A nanobody against ferrous iron transport protein A

An isoleucine on a strand of ferrous iron transport protein A offers a binder both a greasy side chain to pack against and a backbone to hydrogen-bond with. It lies in the site addressed here by a nanobody. Every structure and every verdict on binding that follows was computed, not measured.

The target sequence: MSITTDRLRSRAVADHEVTIGEVAVSDLPLGTSAVVSRLCADADPSAARRFFDLGFAPGAEVVAVRRAPMRGPVVVRVAGYEIALRRRQADCIKVIAAA

The starting nanobody, numbered sequentially rather than by an antibody scheme: QVQLVESGGGLVQAGDSLRLSCAASGRISPIAMMGWFRQALGKEREFVAVIFWRVSIAYYTDSVKGRFTISRDNAKNTVYLQMNSLKPEDTAVYYCARIEFQGYLKVTRSDEYAYWGQGTQVTVSS

Predicted starting complex, target first:
Amino acid sequence: MSITTDRLRSRAVADHEVTIGEVAVSDLPLGTSAVVSRLCADADPSAARRFFDLGFAPGAEVVAVRRAPMRGPVVVRVAGYEIALRRRQADCIKVIAAA
Amino acid sequence: QVQLVESGGGLVQAGDSLRLSCAASGRISPIAMMGWFRQALGKEREFVAVIFWRVSIAYYTDSVKGRFTISRDNAKNTVYLQMNSLKPEDTAVYYCARIEFQGYLKVTRSDEYAYWGQGTQVTVSS
């Protein structure tokens, strides 16, 4: 294969890796699906229990639907319904997503 | 202890379809991922596809997108790889693999995966 790779092979040269990491749901890009990994219980264990009961259990799917400007509330879809989270609440829901 | 057993391989012609299955023993974590790698004769093992155990979020290598579909059946503790429009270049031993999320993971790298099956041969003739 001594032909130039300018048009075909240059598209195929990239070593494509998929990296999965943990972020707060408040940082999840809109329209992105992610998987709940854990809830912070450090400052407010009763809030963590309530969010677990609302469907934010490990392994649950969550999608960021929309976000108010200026680091405002985040609307997410979980367990078949949408819920608005204040920033402080969203910071404590950790999710797994592609980086 | 975890065991992964692949099945569904075989000899087919270009353009045919096959479905691979991987039955897992034991409990699988809600945040685990299960996937498929393949190794052609004389080549390194390469990533094919991976899916989260509890949700239908999946990732594919570029050469199989649109042709292969990974899925799972949690009740049967089984992950599947539906392979459509098979090409001779898809000829390989296909391995099922499992990884538990532990921080940041490069899910396309085989050395991240702790559990492997024995493999099933897929041969696609022209």
């Amino acid at each position: 294969m001594s032909i130039t790779t300018d048009r075909l092979r240059s598209r195929a040269v990239a070593d494509h890796e998929v990296t999965i990491g943990e972020v707060a749901v408040s940082d999840l890009p809109l329209g992105t699906s992610a998987v709940v990994s854990r809830l912070c219980a450090d400052a407010d264990p009763s809030a963590a229990r309530r969010f677990f009961d609302l469907g934010f259990a490990p392994g649950a799917e969550v999608v960021a639907v929309r976000r108010a400007p200026m680091r405002g509330p985040v609307v997410v879809r979980v367990a078949g319904y949408e819920i608005a989270l204040r920033r402080r609440q969203a910071d404590c829901i950790k999710v797994i997503a592609a980086a | 202890q975890v065991q992964l057993v692949e099945s569904g391989g075989g000899l087919v012609q270009a353009g045919d379809s096959l479905r691979l299955s991987c039955a897992a023993s034991g409990r699988i974590s809600p945040i685990a991922m299960m996937g498929w790698f393949r190794q052609a004769l004389g080549k390194e093992r390469e990533f094919v596809a991976v899916i989260f155990w509890r949700v239908s979020i999946a990732y594919y290598t570029d050469s199989v997108k649109g042709r292969f579909t990974i899925s799972r059946d949690n009740a049967k503790n089984t992950v599947y790889l539906q392979m459509n429009s098979l090409k001779p270049e898809d000829t390989a031993v296909y391995y099922c693999a499992r990884i538990e999320f532990q921080g940041y993971l490069k899910v396309t790298r085989s050395d991240e995966y702790a559990y492997w099956g024995q493999g099933t041969q897929v041969t696609v003739s022209s």

That isoleucine is target Ile20. In the starting model, the binder's CDR3 ran alongside target residues 17 to 22, pairing backbone to backbone with Val18 and Ile20. CDR2 covered the target strand from Ser33 to Val35, and CDR1 reached target Pro58 and Ile96. A script chose the edits, making each variant from the best design so far.

The first variant had methionine in place of Leu105, a CDR3 residue whose backbone was hydrogen-bonded to that of target Ile20. The edit was computed to be favorable and was kept. The hydrogen bond remained, and binder Val55, over in CDR2, gained contact with target Val35. Flexible methionine may have let the binder settle better, though the local contacts did not explain the gain.

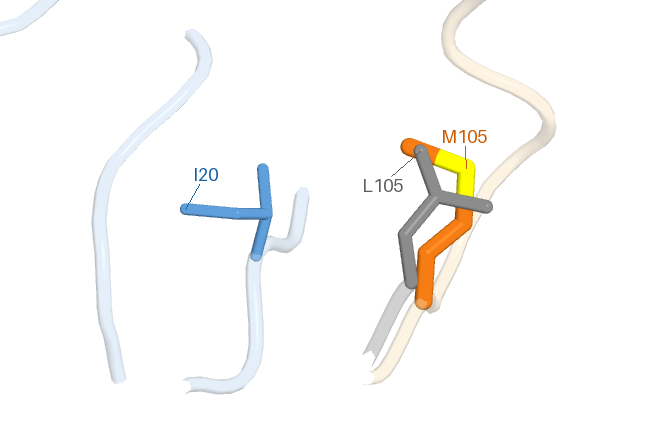
Methionine in place of Leu105 beside target Ile20, with the old side chain gray, the new one orange and the target blue. In every panel, a dashed line is a polar contact in that particular model; some don't hold up in repeat predictions, and the text doesn't count them.

Next came leucine in place of Arg54, which rested on target Gly59 from CDR2. This variant scored about level with the best design so far and was not adopted. Leucine lay against the same glycine, and binder Asp62 picked up target His16. Arginine's charge therefore seemed dispensable.

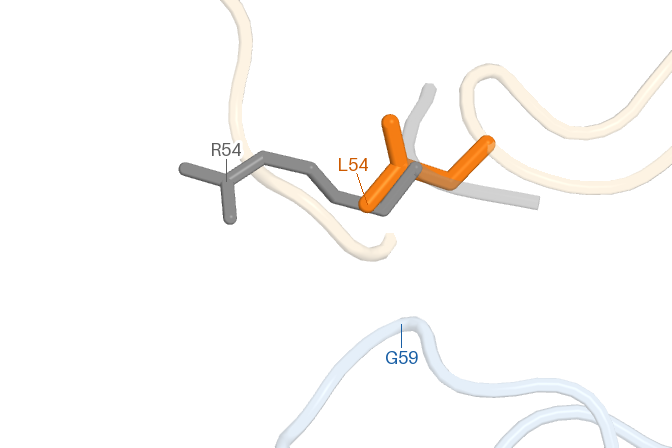
Leucine in place of Arg54, with target Gly59.

One variant combined valine in place of Pro30, which touched target Pro58 from CDR1, with leucine in place of Val55, which touched target Val35 and Glu61. The pair was predicted to diminish binding. Val30 added target Gly59 and Leu55 added target Ala34, but binder Arg54 lost Gly59 and binder Tyr59 lost target Ala98. The new packing may have displaced the old, with neither edit separately to blame.

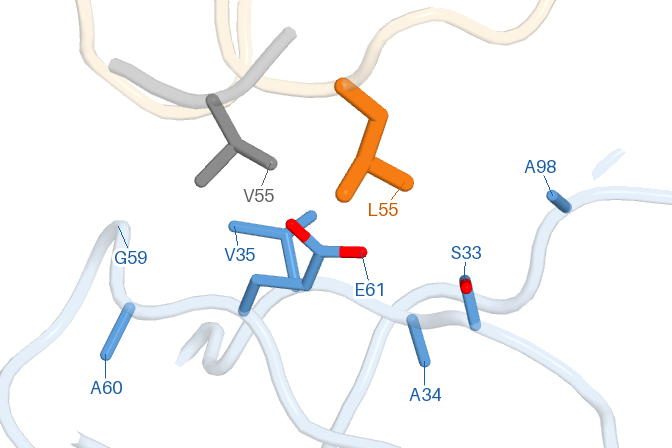
Leucine in place of Val55, among target residues including Ala34, Val35 and Glu61.

Phenylalanine was then tried in place of Ile57, a CDR2 residue lying on target Ser33 and Ala34. The result was expected to be a weaker binder. The ring kept those partners and also reached target Ile3, Val35 and Glu61, so contacts alone did not explain the decline. Touching more of the target need not mean fitting it better.

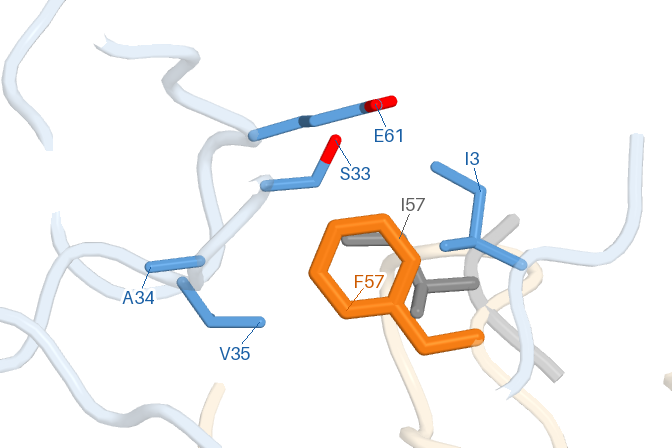
Phenylalanine in place of Ile57, with target Ile3, Ser33, Ala34, Val35 and Glu61.

Another variant carried isoleucine in place of Phe52, which lay against target Val35 and Ile96 from CDR2, and glycine in place of Arg109, which grazed target Glu17 from CDR3. It scored far below the best design so far. No reliable bound arrangement emerged. Losing the ring over a hydrophobic patch was a plausible cause, although glycine could also have loosened CDR3.

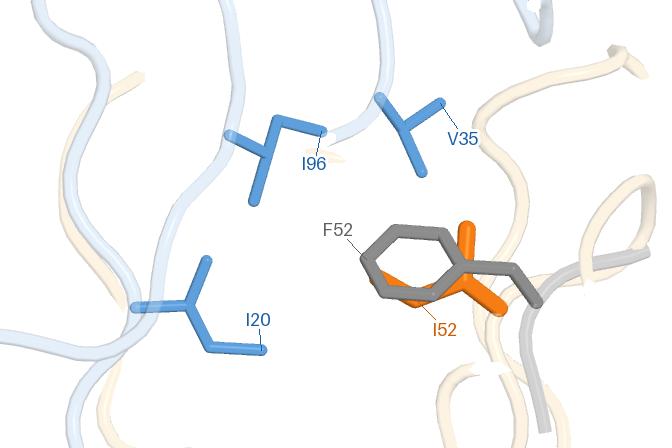
Isoleucine in place of Phe52, with target Ile20, Val35 and Ile96.

Arginine in place of Tyr59 changed a CDR2 residue that covered target Val18, Ile20 and Ala98. The edit was computed to be unfavorable. Arginine kept Val18 and Ala98 and hydrogen-bonded to the latter's backbone, but it left Ile20, which binder Met33 and Phe52 now touched. The polar bond apparently did not repay the loss of a ring on nonpolar side chains.

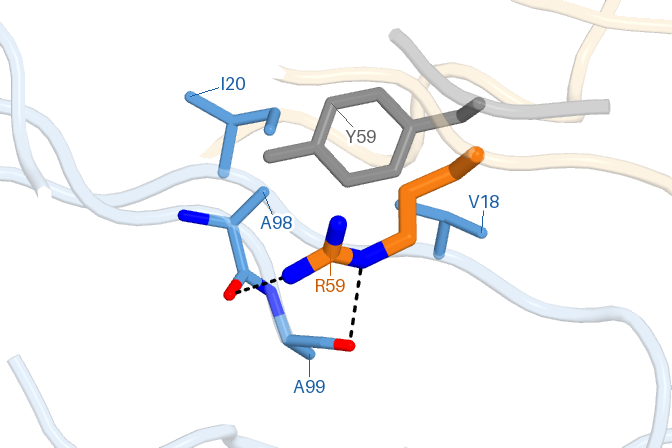
Arginine in place of Tyr59, with target Val18, Ile20, Ala98 and Ala99.

Lysine in place of Tyr59 followed, at the same spot over target Val18, Ile20 and Ala98. It was predicted to be very harmful, and the binder could not be placed with confidence. A charged tip probably suited this greasy patch poorly, and lysine lacks even the flat end group with which arginine can partly imitate a ring.

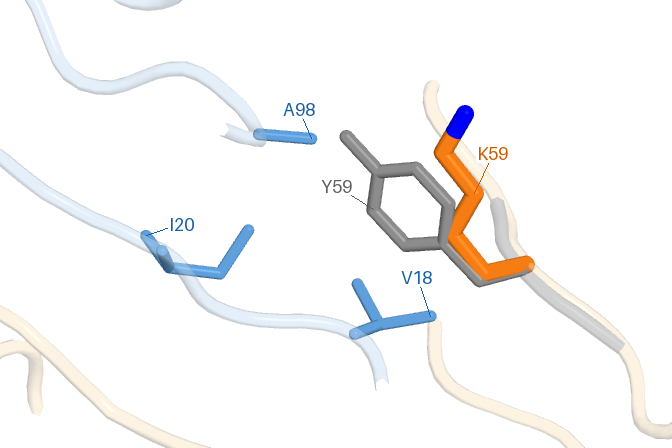
Lysine in place of Tyr59, laid onto the earlier design's pose, with target Val18, Ile20 and Ala98.

Then came glycine in place of Phe52, the ring on target Val35 and Ile96. This variant was expected to be a much weaker binder and gave no trustworthy complex. Because the edit stood alone, it pointed directly at position 52, where removing the side chain probably left a hydrophobic hollow and a floppier backbone.

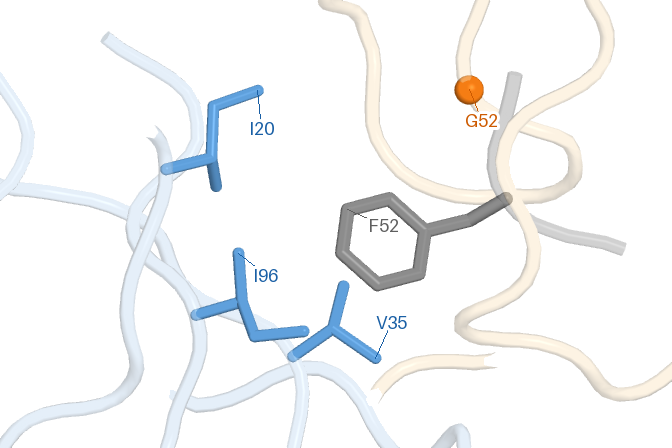
Glycine in place of Phe52, with target Ile20, Val35 and Ile96.

In CDR3, leucine went in place of Phe101, which spanned target Ile20, Gly21, Glu22 and Ile96. The variant scored below the best design so far. Leucine held on to the isoleucines but lost Gly21 and Glu22, while binder Phe52 gained target Ile20. Hydrophobicity alone seemed insufficient, perhaps because a broad ring can lie flat over a glycine's exposed backbone.

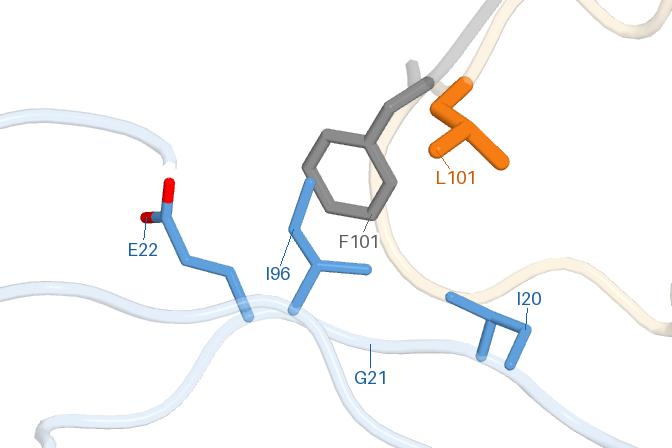
Leucine in place of Phe101, with target Ile20, Gly21, Glu22 and Ile96.

Two CDR3 edits came together, isoleucine in place of Gly103, which brushed target Ile20 and Gly21, and lysine in place of Arg109, which brushed target Glu17. They were computed to be strongly unfavorable. Yet Ile103 formed a backbone hydrogen bond with target Glu22, and Lys109 settled against Glu17. These contacts did not account for the drop. A branched residue may have strained the loop, but neither edit was tested alone.

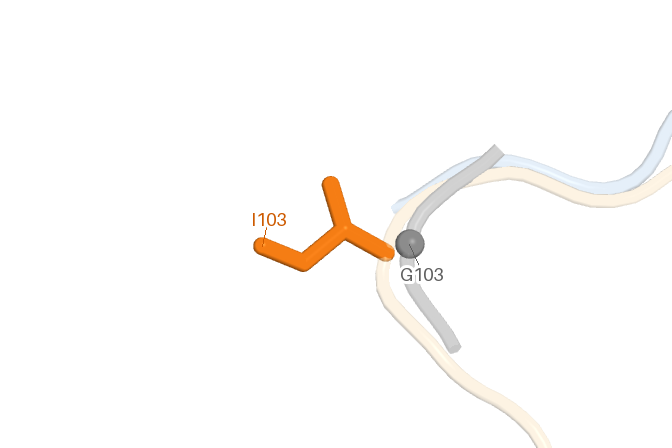
Isoleucine in place of Gly103, with no target residue near enough to draw.

The next variant had serine in place of Arg54, on target Gly59, and lysine in place of Tyr104, a CDR3 residue on target Thr19 and Gly21. The pair was predicted to boost binding, and both edits were carried forward. Ser54 kept Gly59, Lys104 kept only Thr19, and binder Tyr59 slipped off target Ile20. Lysine might have suited a target stretch bearing the acidic Glu17 and Glu22, but no new salt bridge appeared, and the credit could not be divided.

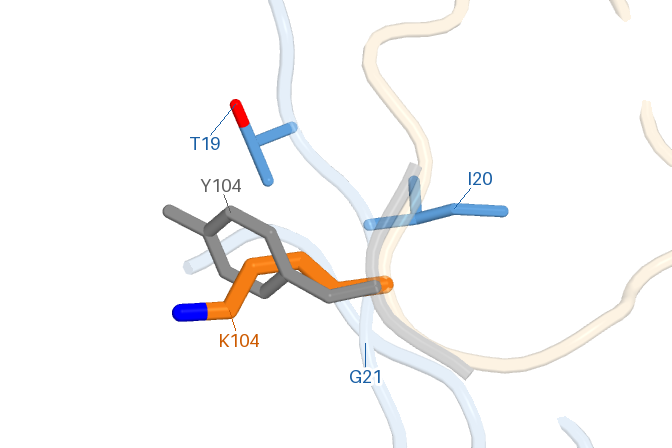
Lysine in place of Tyr104, with target Thr19, Ile20 and Gly21.

Aspartate was put in place of Gly103, which only skimmed target Ile20 and Gly21. It was predicted to be harmless but no help, so glycine stayed. Asp103 hydrogen-bonded to the backbone of target Glu22, binder Lys104 traded target Thr19 for a backbone bond with target Ile20, and binder Tyr59 regained Ile20. The cost of bringing an acid near a glutamate may have offset those gains.

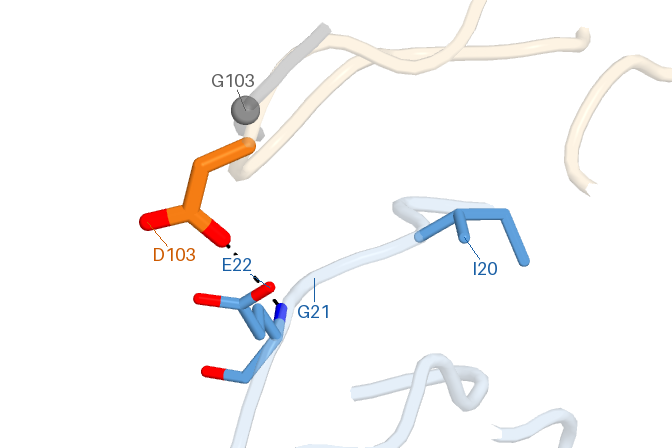
Aspartate in place of Gly103, with target Ile20, Gly21 and Glu22.

Tryptophan in place of Pro30, the neighbor of target Pro58, was paired with arginine in place of Val55, the neighbor of target Val35 and Glu61. Together they were predicted to diminish binding sharply, leaving no dependable model of the complex. Arginine could in principle pair with Glu61, but one or both newcomers were probably too bulky.

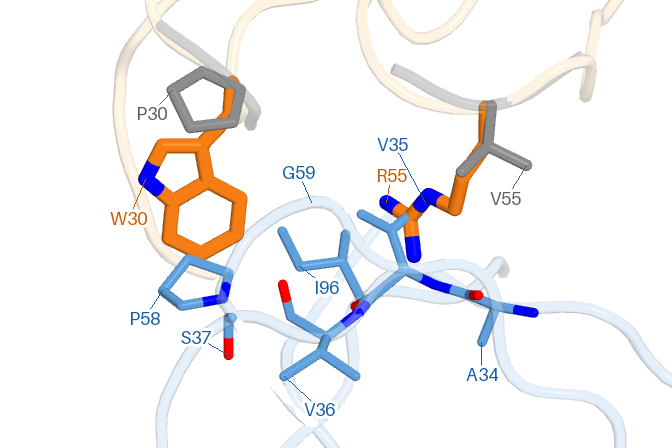
Arginine in place of Val55 and tryptophan in place of Pro30, laid onto the earlier design's pose near target Val35, Pro58 and Gly59.

Threonine in place of Pro30, on target Pro58, came with histidine in place of Tyr59, by now on target Val18 and Ala98. This variant scored below the best design so far. Thr30 only grazed target Pro58 and Gly59, and His59 kept just Val18, although binder Met33 gained target Ile20. Thinner nonpolar packing at either edited position could have been responsible.

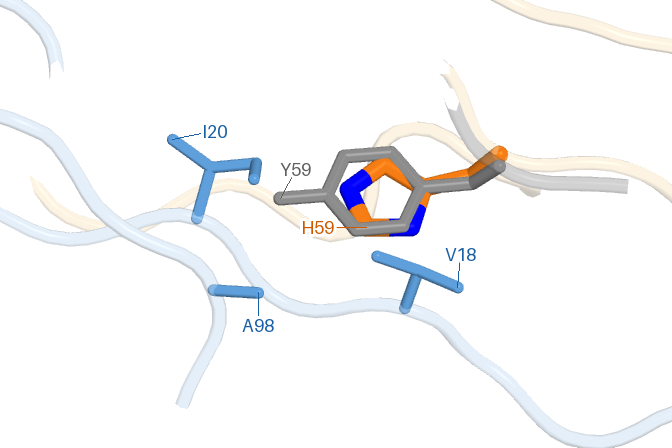
Histidine in place of Tyr59, with target Val18, Ile20 and Ala98.

Another pairing set tryptophan in place of Phe52, on target Val35 and Ile96, and tyrosine in place of Thr108, a CDR3 residue that touched target Glu17 and Val18 and hydrogen-bonded to the latter's backbone. The change was computed to be neutral and was not kept. Trp52 added target Ile20, while Tyr108 reached target His16 but lost the hydrogen bond. Elsewhere the binder gained contacts at target Asp15 and His16 and shed some at Ser33, Val35 and Ala98, so gains and losses may have cancelled.

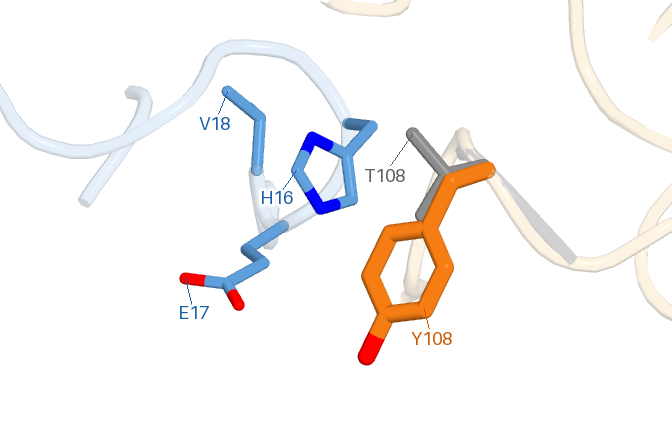
Tyrosine in place of Thr108, with the old binder laid onto the new pose beside target His16, Glu17 and Val18.

In CDR1, leucine was tried in place of Met33, which at this stage hardly reached target Ile20. The edit was predicted to be helpful and joined the best design so far. Leu33 sat against Ile20, and binder Tyr59 returned to it while giving up target Ala98. The branched, less flexible leucine probably made a snugger seat for the isoleucine.

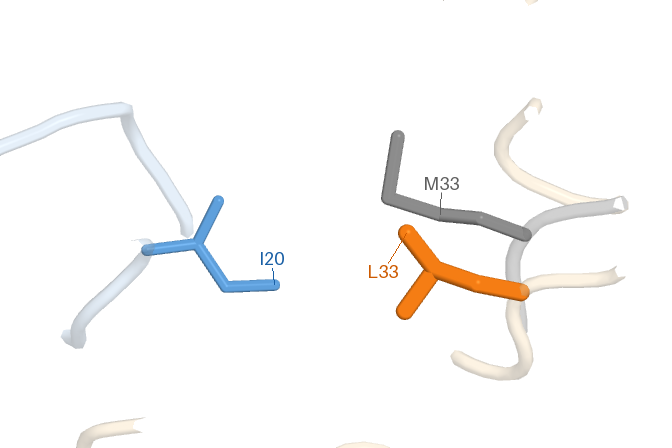
Leucine in place of Met33, with target Ile20.

Proline in place of Ile31 altered a CDR1 residue resting on target Pro58 and Ile96. The variant was expected to be a weaker binder. Proline kept both partners, and binder Ser54 hydrogen-bonded to the backbone of target Gly59, but binder Thr108 lost its packing and hydrogen bond with target Val18. A stiffer CDR1 may have tilted the binder at the expense of CDR3.

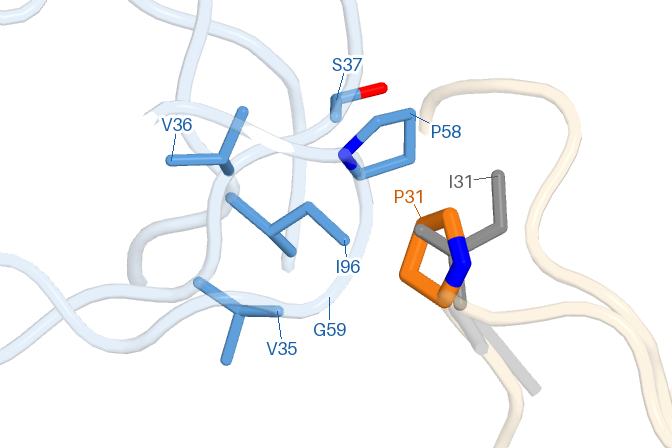
Proline in place of Ile31, among target residues including Pro58, Gly59 and Ile96.

Serine in place of Gln102 and serine in place of Asp111 changed two CDR3 residues with no lasting hold on the target. The variant scored about the same as the best design so far and was set aside. Neither serine made a steady contact, as would be expected of side chains facing away from the interface.

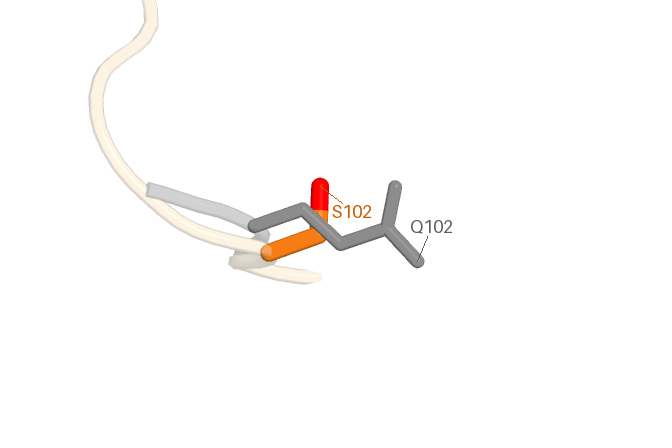
Serine in place of Gln102, with no target residue near enough to draw.

Asparagine in place of Tyr59, now on target Val18 and Ile20, was combined with methionine in place of Lys104, on target Thr19. The pair was predicted to be very harmful. Asn59 kept only Val18, Met104 stayed on Thr19, and binder Ile31 exchanged target Pro58 for Ser37. Loss of the ring would fit the other results at position 59, though removing the lysine may have contributed.

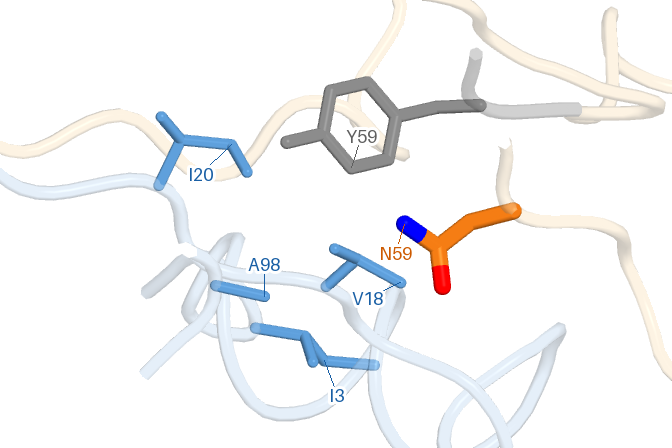
Asparagine in place of Tyr59, with target Ile3, Val18, Ile20 and Ala98.

The best design overall carried leucine in place of Met33, serine in place of Arg54, lysine in place of Tyr104 and methionine in place of Leu105. It scored far above the starting nanobody, and its interface was predicted with confidence.

Its sequence: QVQLVESGGGLVQAGDSLRLSCAASGRISPIALMGWFRQALGKEREFVAVIFWSVSIAYYTDSVKGRFTISRDNAKNTVYLQMNSLKPEDTAVYYCARIEFQGKMKVTRSDEYAYWGQGTQVTVSS

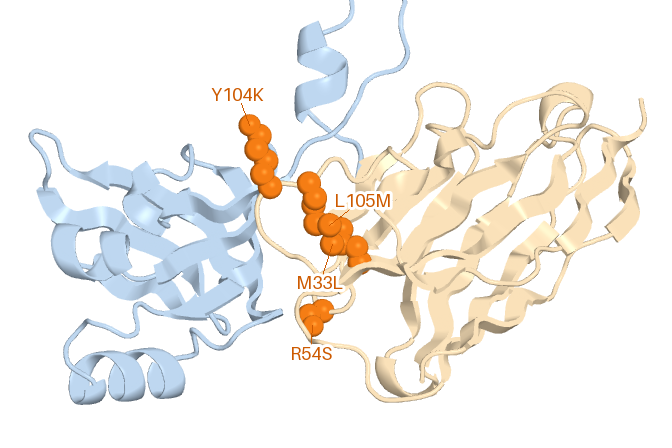
The whole final complex, with the target pale blue, the binder pale orange and the side chains that differ from the start as orange spheres.

What the predictions favored was a close hydrophobic fit around target Ile20, supplied by binder Leu33, Phe52, Tyr59, Phe101, Met105 and Val107. Aromatic rings were preferred at binder position 52 over target Val35 and Ile96, at 59 over target Val18 and Ile20, and at 101 along target Ile20 to Glu22. Leucine was preferred to methionine at 33, and the reverse held at 105.

The favored design also kept CDR3 fastened along the target's backbone, with binder Met105 hydrogen-bonded to Ile20 and binder Val107 and Thr108 to Val18, beside a salt bridge from binder Lys106 to target Glu17. Positions 106 and 107 were never varied. Compact nonpolar residues, binder Pro30, Ile31, Val55 and Ile57, suited the surface around target Pro58 and Ser33 to Val35, while binder Ser54 and Lys104 were favored as a pair.

The predictions argued against shrinking the aromatic residues at 52, 59 and 101, against a positive charge at 59, and against proline at 31 or phenylalanine at 57. Less certainly, since the edits came in pairs, they discouraged extra bulk at 30 and 55 and isoleucine at 103. Added contacts alone were a poor guide to what this target was predicted to prefer.